Side-chain replacements in a minibinder against a nuclear transport factor 2 family protein

A surface built largely from beta strands poses a mixed chemical problem: a binder has to cover nonpolar side chains while accommodating the backbone groups, serines and acidic residues around them. Here that surface belongs to a nuclear transport factor 2 family protein from Eubacteriales, and the binder is a 79-residue minibinder. All structures and outcomes below are computed predictions, and none has been tested experimentally.

Target sequence: MEKKIEEIIREFFQAYERGDLVGMYACLTTDFQRRVPLNYFRINDRYKQEIGLLKSVGTISISSDYKTACADVEVTVNNKDTIMGLALEKDFGEWRILPESVFN

Starting binder: SKKIVPISSDASDEELKNLARFSKRLMKNALRKMSREERVDFLAKILKKMAPGEGGKIIIDERKVTIIRGDKVITVNFN

Modelled complex:
């Protein structure tokens, strides 16, 4: 289970690194995708924030019902390392990132 | 402002420590442009989902998180 959470986090940051907005969007929760259409996500400056380049995935904590998770993620922004907290939820058997833990 | 989140008394010490550390990192994340009040609200929603139940509580404000379960108290300042 932690492996799949790590995989979706890495997929998201790999998409970010290559400028793949569609790939990033696919890693976000289905509730977000329902509320924010892909075309809006691609053009809105809110989702063009500098997130950082993934350095490592740290501790993953999973809720007792296996539907929510928190992850410590080390990123590099302007050659400075920082650790951010990501929140995830399991949507229809797949882990997805809650956009509030990444975007404002 | 202050949020109080009920949590399960069955959460392990390690789970509580991880939630406290996560709370600090979410509140300090310079990459997010949410106000501290908005972050407190979001954090409360996440913590409620992570340890749902009764018997303990998490108290969150803009400056710290305090986790209370029985006679155990964990406090982590966000600064």
């Amino acid at each position: 289970m932690e492996k799949k959470i790590e995989e979706i986090i890495r997929e998201f940051f790999q998409a970010y690194e290559r400028g793949d907005l569609v790939g990033m969007y696919a890693c976000l929760t289905t509730d977000f995708q329902r509320r924010v259409p892909l075309n809006y996500f691609r053009i809105n400056d809110r989702y063009k924030q500098e997130i950082g380049l993934l350095k490592s995935v740290g501790t993953i904590s999973i809720s007792s019902d296996y539907k929510t998770a928190c992850a410590d993620v080390e990123v590099t922004v302007n050659n400075k390392d920082t650790i951010m907290g990501l929140a995830l939820e399991k949507d229809f058997g797949e882990w997805r990132i809650l956009p509030e833990s990444v975007f404002n | 402002s202050k949020k109080i989140v009920p949590i399960s008394s069955d959460a392990s010490d390690e789970e509580l420590k991880n939630l406290a550390r996560f709370s600090k990192r979410l509140m300090k994340n310079a990459l997010r442009k949410m106000s501290r009040e908005e972050r407190v609200d979001f954090l409360a929603k996440i913590l409620k989902k992570m340890a749902p139940g009764e018997g303990g509580k998490i108290i969150i404000d803009e400056r710290k998180v305090t986790i209370i379960r029985g006679d155990k108290v964990i406090t982590v300042n966000f600064n």

Each mutant is made from, and compared with, the parent sequence, meaning the best design so far. Replacements are always in the binder.

The first mutant is M34->L + K72->E + I74->E. Loop residue M34 grazes target E100 and N104, while strand residues K72 and I74 have no lasting contact. The combination is predicted to disfavor binding and is dropped. The mutant cannot be placed reliably on the target, and no single replacement can be blamed.

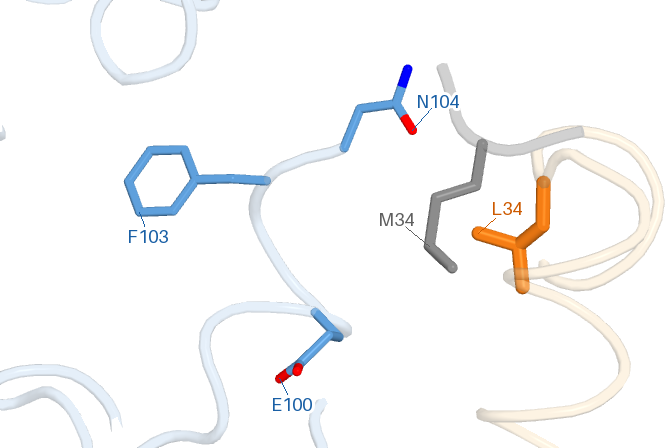
M34->L near target E100, F103 and N104, overlaid on the parent's pose, with the old side chain gray, the new one orange and target residues blue. Dashes in these pictures mark polar contacts in a single prediction; the description keeps to bonds found in a majority of the models.

F42->K replaces a second-helix ring that rests against target E100 and S101. The prediction is impaired binding, so F42 stays. No dependable binding geometry emerges, which suggests that the starting arrangement relies on this ring's packing.

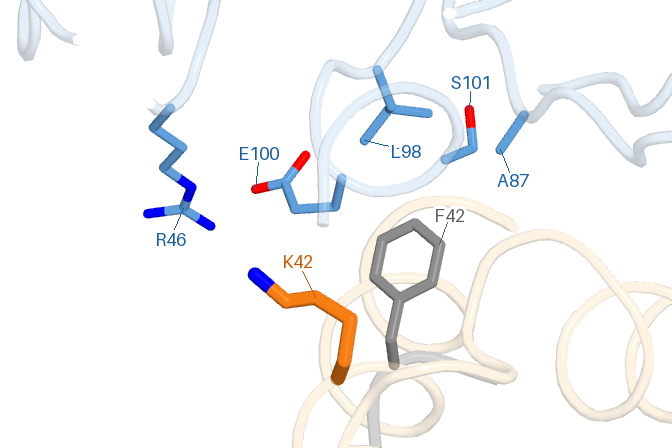
F42->K with target R46, A87, L98, E100 and S101.

M50->L alters a second-helix residue lying across target S61, I62, S63, T68, A69 and C70. With this replacement, the binder likely ranks below the parent sequence, and its placement becomes uncertain. In this background, branched leucine may be unable to cover what the longer methionine does.

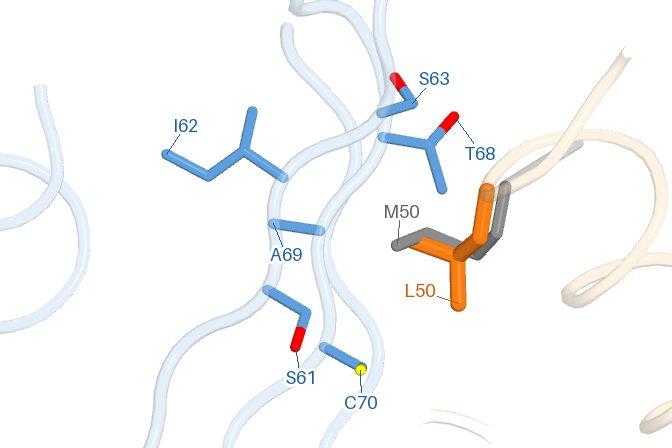
M50->L with target S61 to S63 and T68 to C70.

N29->V changes a loop residue in light contact with target M84 and G85. The mutant's predicted binding underperforms the parent sequence. It has no well-defined bound position, and the faint original contacts do not explain the loss.

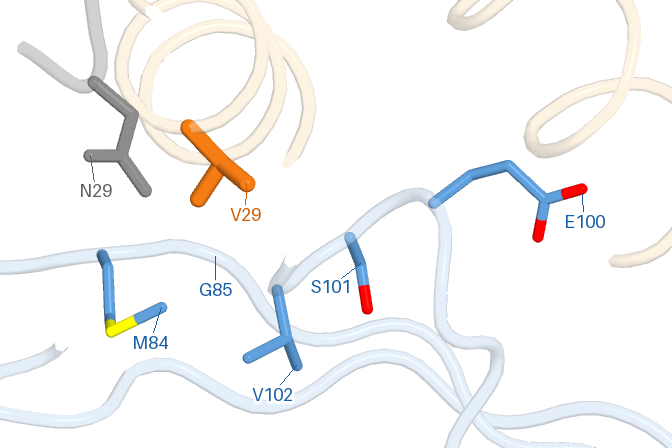
N29->V near target M84, G85 and E100 to V102, overlaid on the parent's pose.

Next comes F22->L + L26->Q + N29->G. On the first helix, F22 sits against target C70, G85 and L86, and L26 brushes G85; N29 skims target M84 and G85. The set disfavors binding in the model and leaves the docking unresolved. Losing a flat ring over small target residues is a plausible cause, though it is not isolated.

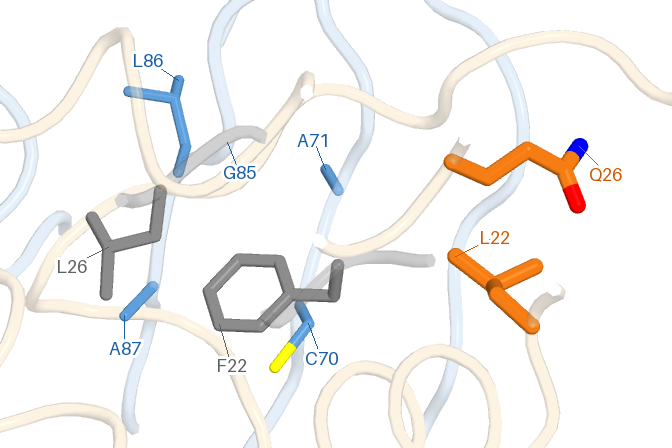
F22->L + L26->Q near target C70 and G85 to A87, overlaid on the parent's pose.

F22->M + L31->M + F42->V replaces the rings over target C70, G85 and L86 and over target E100 and S101, along with a loop leucine that just reaches target Q49. Computed binding is impaired, and the starting design remains the parent sequence. No trustworthy complex results, perhaps because both aromatic contacts go at once.

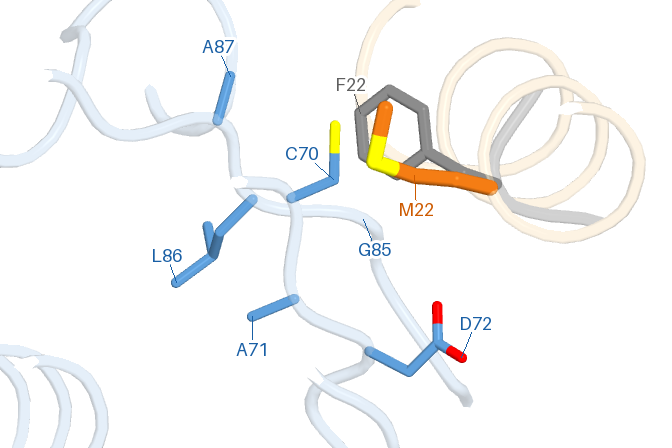
F22->M near target C70 to D72 and G85 to A87, overlaid on the parent's pose.

E15->F + R25->I + M50->L involves both helices. On the first, E15 has no stable partner and R25 lies against target I83 and D72, forming a salt bridge with the latter; M50 spans target S61 to S63 and T68 to C70. With these replacements, the binder is predicted to rank far above the parent sequence, and it becomes the new parent.

The binder shifts on the target. F15 now covers target S61 to S63, I25 meets target D72, I83 and M84, and L50 touches target A87 while its backbone hydrogen-bonds to target T68. Binder N18 gains a hydrogen bond to target S61, and binder K49 loses its salt bridge to target E89. Since M50->L alone is unfavorable, F15 may be taking over the patch that methionine vacates, but the gain belongs to the whole set.

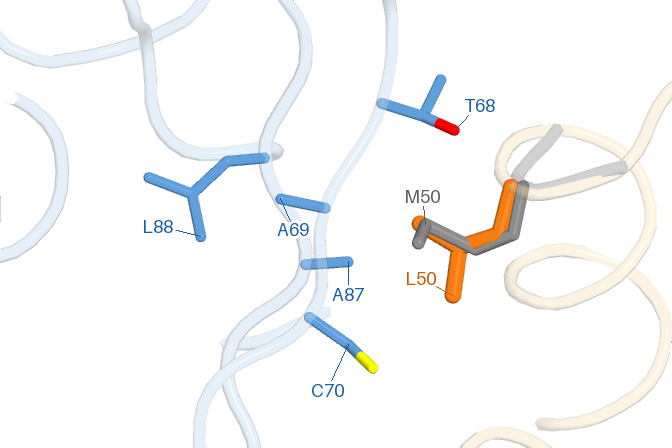
M50->L near target T68 to C70, A87 and L88, with the old binder overlaid on the new pose.

L31->F enlarges a loop residue that now rests on target V77 and T82. The mutant's modelled binding falls short of the parent sequence. The ring finds no lasting contact, so it may be too bulky to sit where leucine does.

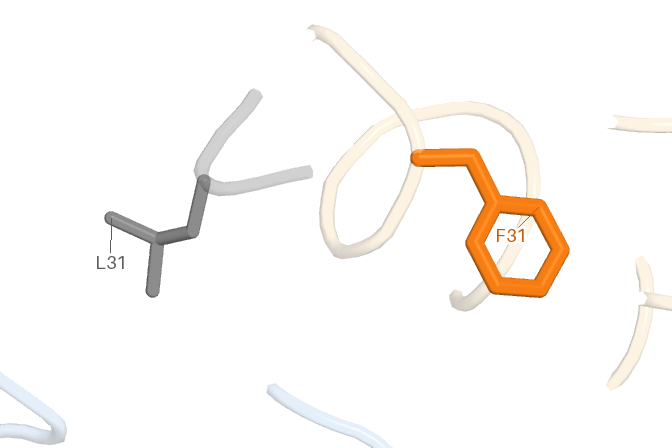
L31->F, with the old binder overlaid on the new pose and no target residue near enough to draw.

In F15->Y + N18->T + L50->H, the outgoing F15 covers target S61 to S63, first-helix N18 hydrogen-bonds to target S61, and L50 engages target T68 and A87. The set is predicted to disfavor binding strongly. The binder sits differently, with Y15 on target S63 to D65, T18 on target S61 to S63, and H50 hydrogen-bonded to target E89. Added polarity at positions 15 and 50 may favor this poorer arrangement.

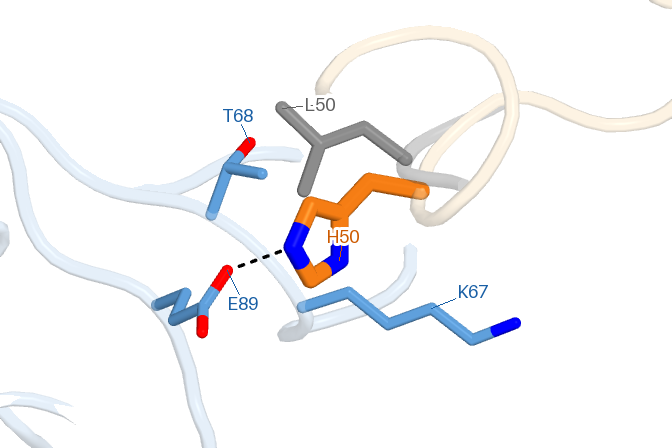
L50->H near target K67, T68 and E89, with the old binder overlaid on the new pose.

L31->Q puts an amide in place of the loop leucine on target V77 and T82. The model indicates improved binding, and Q31 is carried forward. Glutamine makes no consistent contact itself, but binder N29 gains a hydrogen bond to the backbone of target I83, while binder R32 loses those to target E100 and S101. A polar residue may let the loop settle more comfortably, although the contacts give no clear explanation.

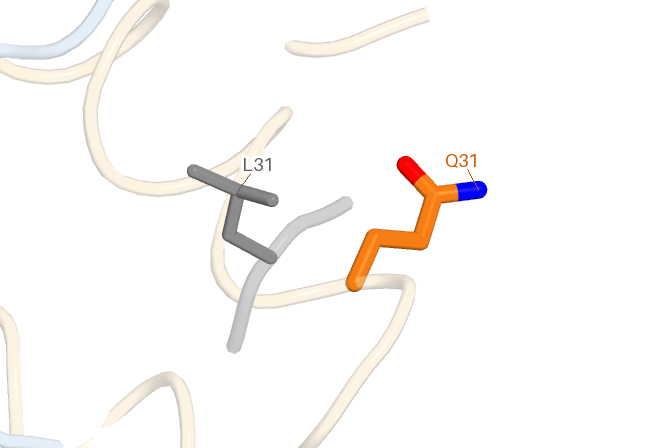
L31->Q, with the old binder overlaid on the new pose and no target residue within drawing range.

F15->E returns the ring on target S61 to S63 to the original glutamate. With it, the binder likely ranks far below the parent sequence. E15 contacts target S63 and hydrogen-bonds to target S64, while binder D10 loses its backbone bond to that same S64. The new polar bonds apparently cannot substitute for aromatic packing.

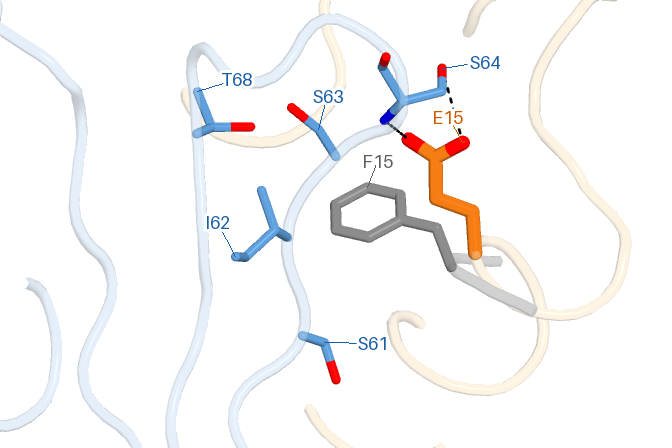
F15->E with target S61 to S64 and T68.

K49->Q shortens and neutralizes a second-helix residue lying against target L98. The mutant's computed binding greatly underperforms the parent sequence. Q49 only grazes target T68, binder I46 leaves target S101, and binder D10 loses its bond to target S64. Lysine's reach, and perhaps its charge near acidic target residues, may help seat the helix.

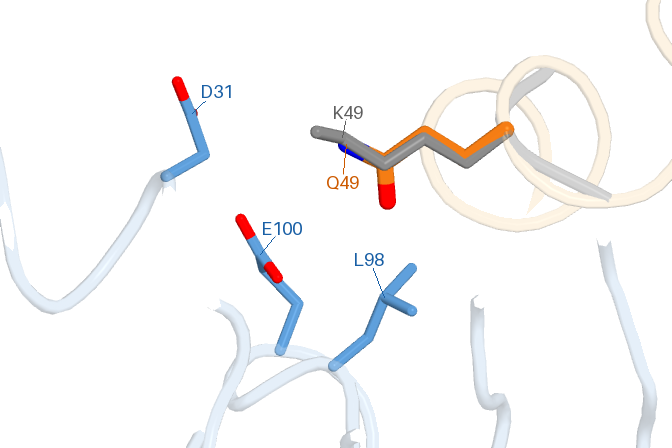
K49->Q with target D31, L98 and E100.

In R21->T + I25->L + K45->L, first-helix R21 touches target T59 and forms a salt bridge with D72, I25 meets target D72, I83 and M84, and second-helix K45 rests on target E100. Together the replacements are expected to disfavor binding heavily. The binder shifts: T21 scarcely reaches target D72, L25 adds target G85, and L45 has no regular partner. Removing positive charges beside target carboxylates is a likely, though unisolated, cause.

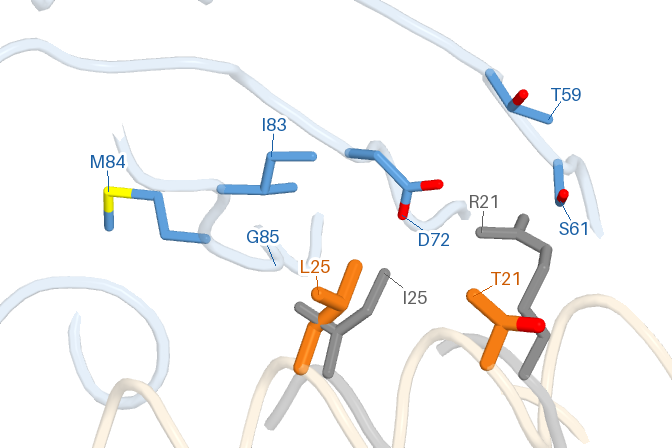
R21->T + I25->L with target T59, S61, D72 and I83 to G85.

F15->L puts an aliphatic side chain in place of the ring on target S61 to S63. The prediction is severely impaired binding. L15 only brushes target S61, the binder moves, and its D10 again loses the bond to target S64. Hydrophobicity alone seems insufficient without the ring's size and shape.

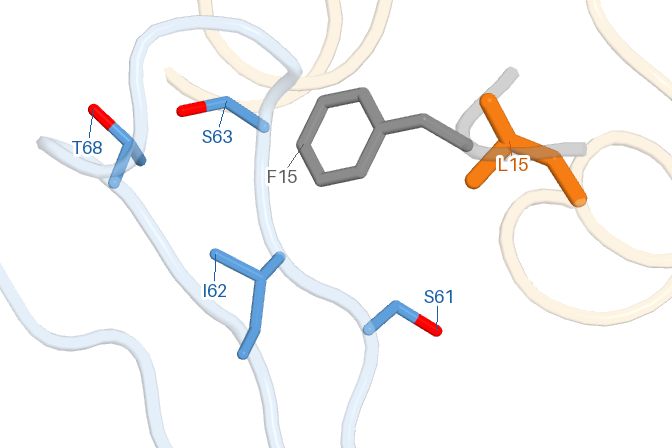
F15->L with target S61 to S63 and T68.

In R32->M + F42->L + L50->F, loop residue R32 skims target T82, F42 now only grazes target E100 and N104, and L50 engages target T68 and A87. With this set, the binder is predicted to rank far below the parent sequence. M32 brushes target N104, L42 meets target E100, and F50 keeps the backbone bond while spreading over target T68 to C70 and A87. Binder D10 and N29 lose their hydrogen bonds, which may outweigh the broader packing.

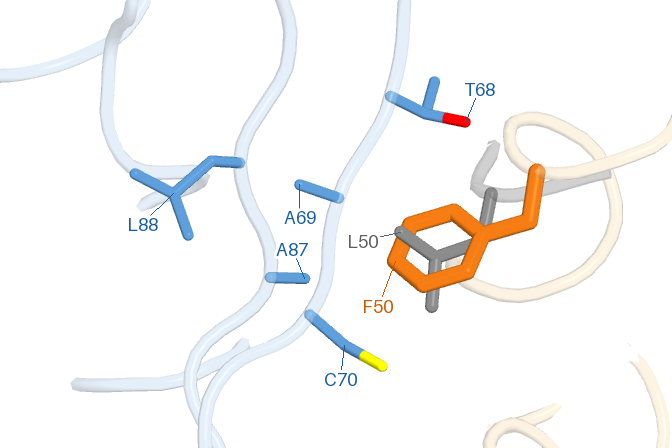
L50->F with target T68 to C70, A87 and L88.

F42->K is now made in the current parent sequence, where the ring makes only glancing contact with target E100 and N104. The mutant's predicted binding outperforms the parent, and K42 is kept. Lysine lies along both residues and hydrogen-bonds to the backbone of target F103. Binder R32 gains bonds to the target backbone at E100 and F103, while binder N29 loses its bond to target I83. The contrast with the earlier F42->K probably reflects the shifted pose, in which the ring contributes little and an amine can reach a backbone carbonyl.

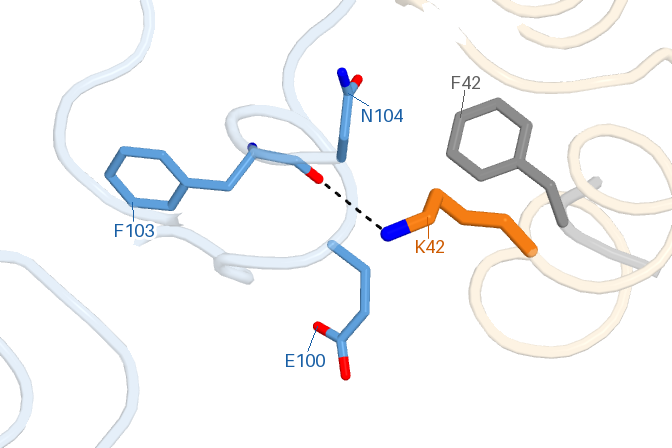
F42->K with target E100, F103 and N104.

The best design overall carries E15->F + R25->I + L31->Q + F42->K + M50->L. It is predicted to bind far better than the start, with a confidently modelled interface.

Final binder: SKKIVPISSDASDEFLKNLARFSKILMKNAQRKMSREERVDKLAKILKKLAPGEGGKIIIDERKVTIIRGDKVITVNFN

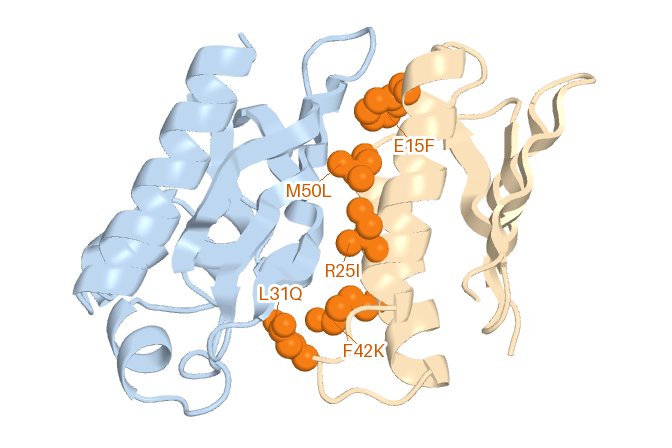
The whole final complex, with the target pale blue, the binder pale orange and side chains that differ from the start as orange spheres.

Against this target, the predictions favor a nonpolar binder core: F15 over target S61 to S63, F22 over target C70 and G85 to A87, I25 on target I83 and M84, and L50 beside target A87. Support is clearest for phenylalanine at position 15, where glutamate and leucine each do far worse; the other three are supported only by combined replacements.

Around that core, the predictions favor long basic side chains, with binder R21 paired to target D72, K49 against target L98 and E100, and R32 and K42 bonding to the target's C-terminal backbone. Binder D10 and N18 supply hydrogen bonds to target S64 and S61, and binder position 31 does better with glutamine than with leucine or phenylalanine. The predictions argue against shrinking the core rings, neutralizing binder K49, or using L50 or K42 alone in the starting design.